Designing a minibinder against a bacterial type 1 glutamine amidotransferase

Target sequence: MTDLNGKTIAFLAAPEGTEQVELTEPWKAVQQAGGTPRLVSTESGRIQAFNHLDKGDTFEVDATVEDNGPADFDGLVLPGGVANPDLLRTQPKAVEFTRGFFDAGKPVAVICHGPWTLVEADVVRGRTMTSWPSLQTDLRNAGATWVDEEVQICDDGPNRLVSSRKPDDLKAFCQAAVEAFAR

Starting binder: QSFYDELDFENMTDDEISAALEERIQEVLEEAGGNLSSSDYIQIMDMIYYRRHFRRYGPGYEI

The predicted pose of the binder on its target:
């Protein structure tokens, strides 16, 4: 039985552009497993999520990358959306926050366009992972092996890295992410 | 209804989809009335990205 009791999981998202279901489904999965999800952003206040090309709901930020580091969390989820990871990768504190989970050997789960932030953090060399398909050349150029899988679990590195491609993969993604965080 | 659901990727050409996206961008600009919010800007940027991405990977991307 997978159990996240006592675990705090960071969900890193930019102030705009997160694909809503890629935030809310893994959030619910962490909660349902007994863990504590926390929304981390580059700014305090609320983030604006999106449902494809339409504005979605807003969500309250629990912590910022200015005031928090990987030591405060047991694992990291990087939801997608297009603008979300594109904004995150321009923010040195967000990139440092992300890299810190790899340095600390803490599990990371990433979906859709989320791996752009990992490319910027320079943490994908030697890893096998998936993503939204448009990122495959980016990931290969950064030294990763890209595969076309609903979920990819990679242990060939400092941490367990869980990756998925798109919202249709969320059931498998959430199961693998919770299992990774429970370790 | 959401704009995304109105895109009939199976029956529209790339040019038709681009025109629909351009029209929606103009609607967002007009609705903003000179007060473009950050979320309006992101919505427009996503539509521009989707237009470019769609041309590479086609409608209704499926692996």

Every structure and binding outcome described here was computed rather than measured.

1. The first mutant combined Asp46→Asn and Tyr57→Asn in the binder's second helix, and predicted binding was about unchanged. Both Asp46 and Asn46 only grazed target Phe50, His52 and Leu53. Asn57 gave up the tyrosine's hydrogen bond to the backbone of target Pro133 and its packing against Pro133 and Ser134, which suggested that these contacts were dispensable. The starting design remained the current lead.

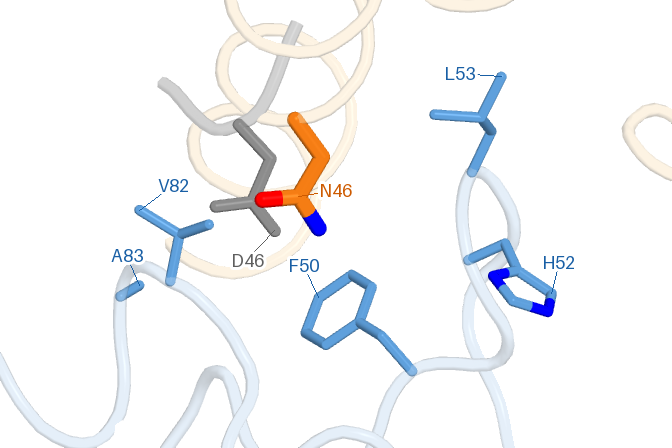
Asp46→Asn, with the old side chain in gray, the new one in orange, and target Phe50, His52, Leu53, Val82 and Ala83 in blue. These views use one predicted model apiece and draw its polar contacts as dashes; a bond that most other predictions lack is treated as absent in the text.

2. With the loop replacements Ser2→Lys and Asn11→Arg and the helix replacement Met47→Ile, the binder came out ahead in the prediction. The contacts did not explain why. Lys2 lost the serine's hydrogen bond to target Asp54, position 11 had no lasting contact before or after, and Ile47 rested against target Leu53 as methionine had. All three replacements were carried forward.

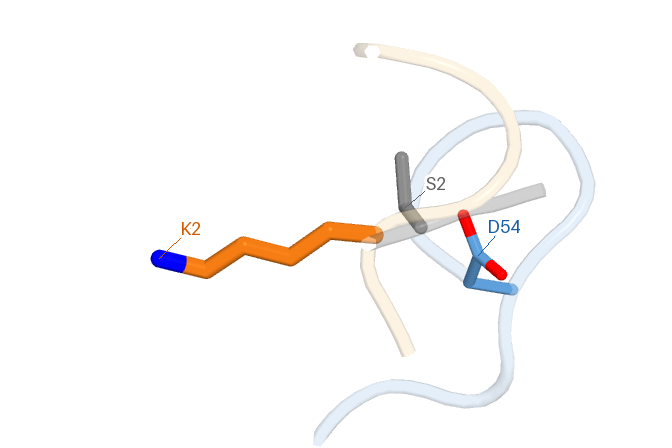
Ser2→Lys beside target Asp54.

3. Asp46→Leu in the second helix and Tyr61→Phe in the binder's C-terminal loop made predicted binding stronger. Leu46 packed against target Phe50, which aspartate had only brushed, and Phe61 lay against target Trp132, whereas Tyr61 had no steady partner in the current lead. Nonpolar side chains plausibly suited these aromatic surfaces, since burying a carboxylate or hydroxyl costs its bonds to water. Neither replacement was tested alone, and both were kept.

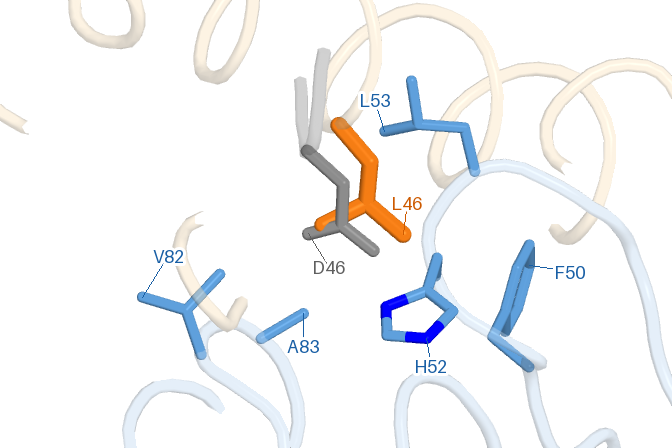
Asp46→Leu among target Phe50, His52, Leu53, Val82 and Ala83.

4. The mutant with Gln43→Trp and Tyr57→Asn, both in the second helix, fell far behind in the prediction and was dropped. It could not be placed reliably on the target. Gln43 had lain against target Phe50 and Lys55 while hydrogen bonding to the backbone of Leu53, a fit that a bulky indole might not reproduce. Tryptophan was the likelier cause, because Tyr57 no longer held a steady contact and Asn57 had been tolerated in the first mutant.

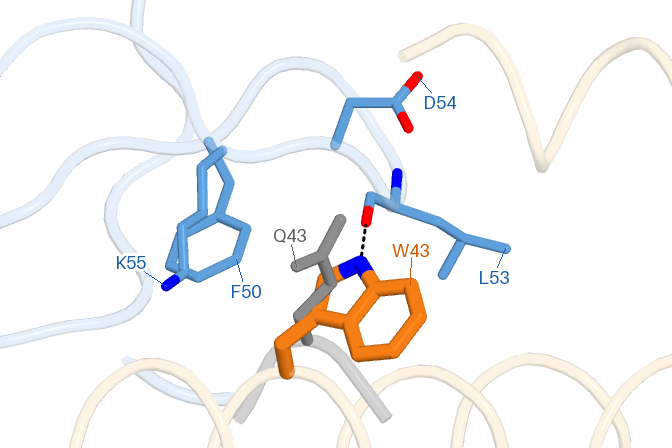
Gln43→Trp with target Phe50, Leu53, Asp54 and Lys55.

5. Ser39→Arg and Tyr49→Gln in the helix, together with Ile63→Lys at the binder's C-terminus, gave far weaker predicted binding and no dependable bound model. Ser39 had sat against target Gln48, its backbone hydrogen bonded to Glu16. Tyr49 had touched target Val82, and Ile63 had nestled among His52, Leu53 and Val82. Crowding at position 39 or lost nonpolar packing at the other two could have been responsible. The current lead stood.

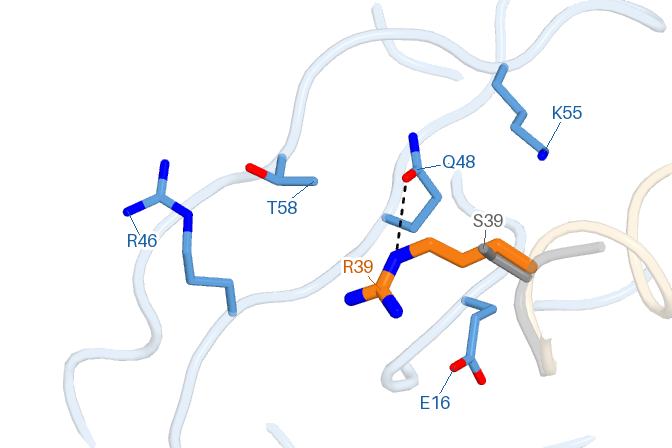
Ser39→Arg near target Glu16, Arg46, Gln48 and Lys55.

6. After Tyr50→Lys in the helix and Glu62→Lys in the terminal loop, predicted binding was much weaker. Lys50 still reached target Leu53, but offered it a charged, flexible chain in place of a ring. Glu62 had packed against target Trp132 and Pro167, whereas Lys62 merely skimmed Trp132. Poorer packing may have outweighed any relief from removing a negative charge near target Glu19. Neither lysine was kept.

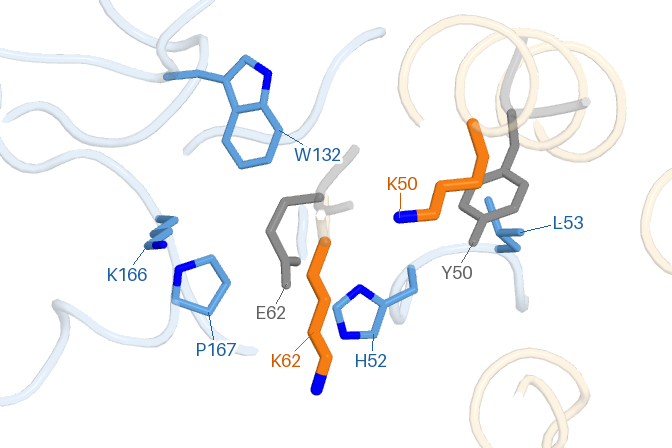
Glu62→Lys and Tyr50→Lys with target His52, Leu53, Trp132, Lys166 and Pro167.

7. Gln43→Asp, Ile47→Tyr and Ile63→Leu put the binder far behind in the prediction, with its placement uncertain, and were discarded. Aspartate is shorter than glutamine and has no side-chain hydrogen bond donor, so it may have lost the bond to the backbone of target Leu53. Both isoleucines had also touched Leu53, so the blame could not be assigned to one position.

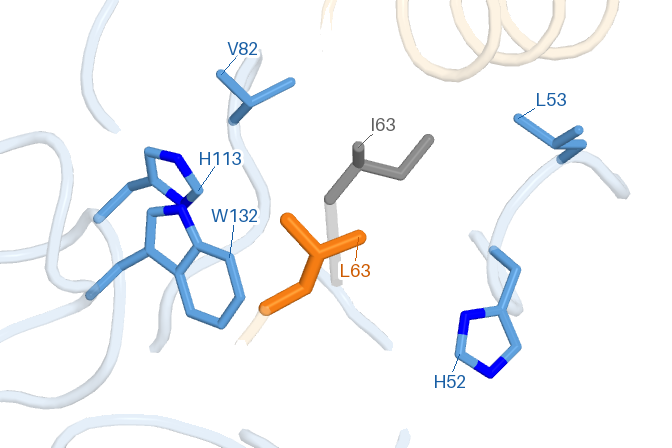
Ile63→Leu, laid onto the earlier design's pose, with target His52, Leu53, Val82, His113 and Trp132.

8. The loop replacements Lys2→Asn and Glu62→Gln left the prediction about level. Asn2, like lysine, made only glancing contact with target Asp54. Gln62 preserved the packing against target Trp132 and Pro167, added Cys112 and removed the like charge near Glu19. This apparently better match brought no clear gain for the pair, so the current lead was retained.

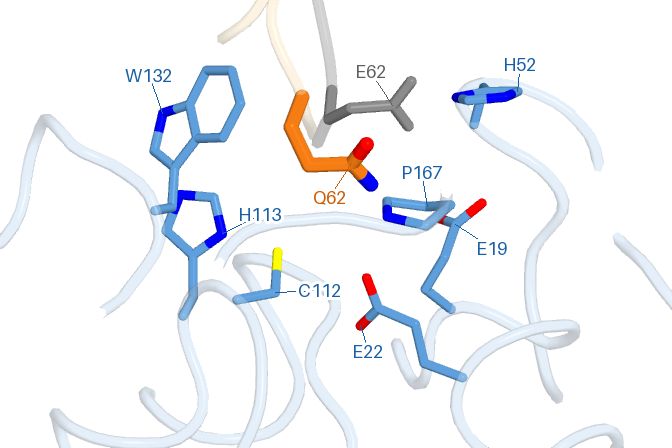
Glu62→Gln near target Glu19, Cys112, Trp132 and Pro167.

9. Pairing Tyr49→His with Glu62→Gln made no appreciable difference to predicted binding. Gln62 again met target Cys112, Trp132 and Pro167, while the smaller ring of His49 scarcely reached Val82, against which tyrosine had rested. Either both effects were small or they cancelled. The mutant was not adopted.

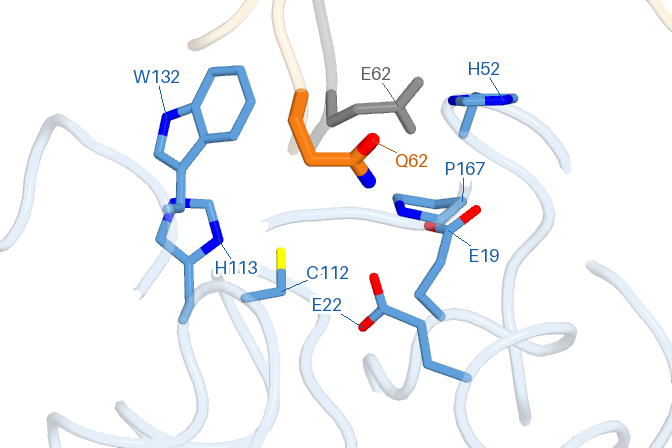
Glu62→Gln with target residues including Glu19, Cys112, His113, Trp132 and Pro167.

10. A mutant carrying Asp40→Ser and Ile47→Gln in the helix and Phe61→Val in the terminal loop came out far behind in the prediction. No trustworthy bound arrangement emerged, and it was set aside. Asp40 had formed a salt bridge with target Lys55, which serine cannot do. Glutamine was probably a poorer nonpolar partner for target Leu53, and valine had less surface to offer Trp132. Any of these could have contributed.

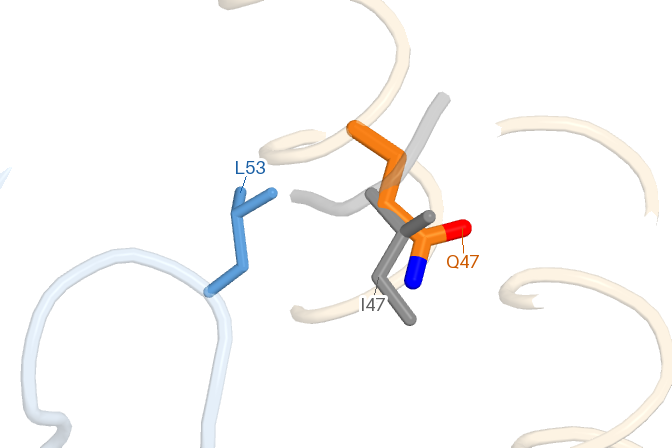
Ile47→Gln beside target Leu53.

11. With Ser39→Asn and Gln43→Tyr, predicted binding was far weaker, and the current lead stayed. The binder's position was too uncertain to assign new contacts. Both replacements enlarged side chains that already touched the target, Ser39 at Gln48 and Gln43 at Phe50 and Lys55, so crowding was a reasonable guess, as was loss of the hydrogen bond to target Leu53.

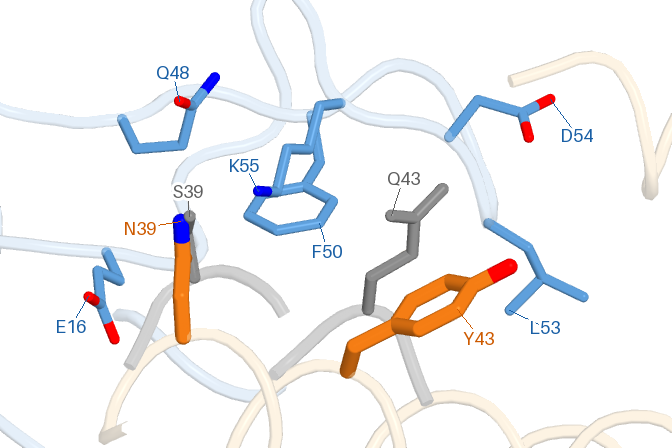
Gln43→Tyr and Ser39→Asn with target Glu16, Gln48, Phe50, Leu53 and Lys55.

12. Asp40→Leu, Ile42→Pro and Leu46→Phe, all in the second helix, came out far behind in the prediction and yielded no reliable complex. Leu40 could not form the salt bridge to target Lys55. Ile42 had lain against target Glu16 and Phe50, and proline, lacking a backbone NH, may also have distorted the helix. Phe46 added bulk where leucine already met Phe50. None was carried forward.

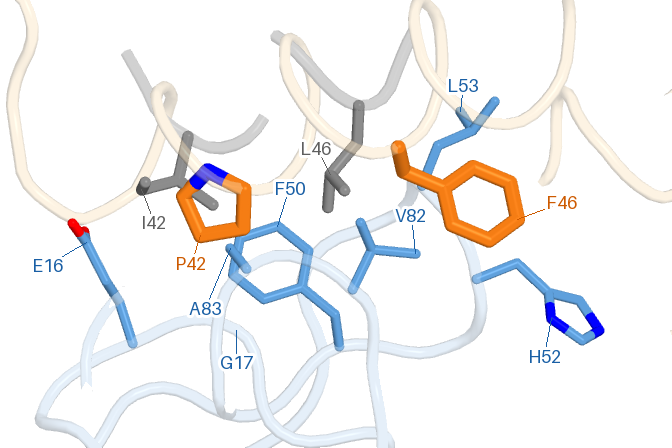
Ile42→Pro and Leu46→Phe near target Glu16, Phe50, Leu53, Val82 and Ala83.

13. Asp40→Glu, Leu46→Phe and Glu62→Ala greatly weakened predicted binding and were rejected. The binding mode was left unresolved. Glu40 kept the charge that had paired with target Lys55 but changed its reach, and Ala62 removed most of a side chain that had touched Trp132 and Pro167. Phe46 recurred from the previous mutant, consistent with limited room beside target Phe50, although it was never tested alone.

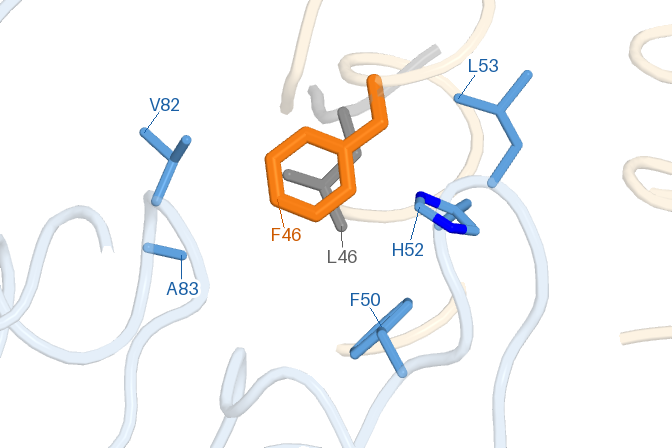
Leu46→Phe among target Phe50, His52, Leu53, Val82 and Ala83.

14. For Asp40→Asn with Tyr49→Arg, predicted binding was much weaker than for the current lead, which was kept. The salt bridge to target Lys55 dwindled to a faint contact. Arg49 still lay against target Val82 but brought a charge to that nonpolar side chain, and binder Glu62 lost its contact with target Pro167. Every mutant that replaced Asp40 had fared badly, suggesting that both its charge and its length mattered, though other replacements always came along.

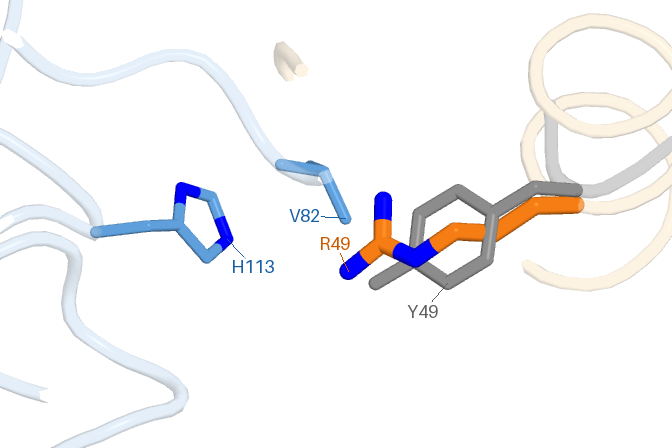
Tyr49→Arg beside target Val82 and His113.

15. Glu62→Gln and Ile63→Val, at the end of the binder, came out ahead in the prediction, and both were kept. Gln62 stayed against target Trp132 and Pro167 without placing a like charge near Glu19. Val63 lost side-chain packing with target Val82 but held the backbone hydrogen bond to it, along with contacts to His52 and Leu53. Binder Ile42 also regained contact with target Ala83. Since earlier mutants with Gln62 had only drawn level, the smaller valine may have helped the binder settle, alone or together with glutamine.

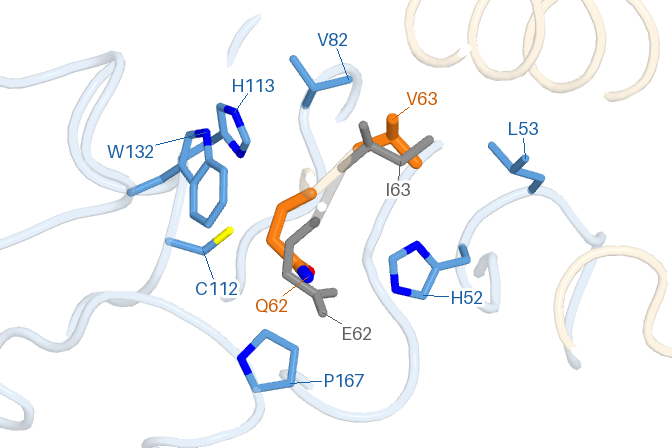
Glu62→Gln and Ile63→Val with target His52, Leu53, Val82, Trp132 and Pro167.

This last mutant was the best overall, with a confidently modelled interface and far stronger predicted binding than the start. It carried Ser2→Lys, Asn11→Arg, Asp46→Leu, Met47→Ile, Tyr61→Phe, Glu62→Gln and Ile63→Val.

Final binder: QKFYDELDFERMTDDEISAALEERIQEVLEEAGGNLSSSDYIQIMLIIYYRRHFRRYGPGFQV

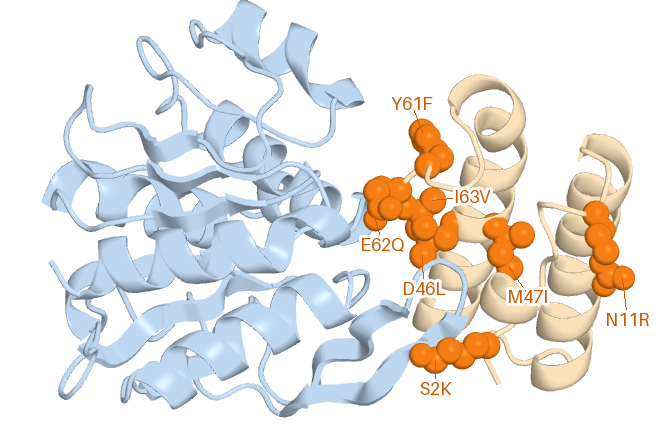
The whole final complex, with the target in pale blue, the binder in pale orange and the side chains that differ from the start as orange spheres.

The predictions favored a binder that covered target Phe50, Leu53 and Val82 with nonpolar side chains from its second helix: aliphatic ones at positions 42 and 46, and rings at 49 and 50. Polar contacts bordered this patch, with Ser38 bonding to target Glu16, Ser39 and Asp40 to Lys55, and Gln43 to the backbone of Leu53. Near the binder's N-terminus, Phe3 and Tyr4 held target Asp54 through their backbones, though neither was varied. At the other end, the favored combination was phenylalanine at 61 and neutral glutamine at 62 against target Trp132, followed by a compact valine at 63 whose backbone paired with target Val82.

The predictions disfavored mutants that replaced Asp40 or Gln43, enlarged Ser39 or Leu46, put proline in the helix, or brought positive charges to positions 49, 50, 62 or 63. Because these replacements were all made in combination, each is a likely hazard rather than an isolated cause.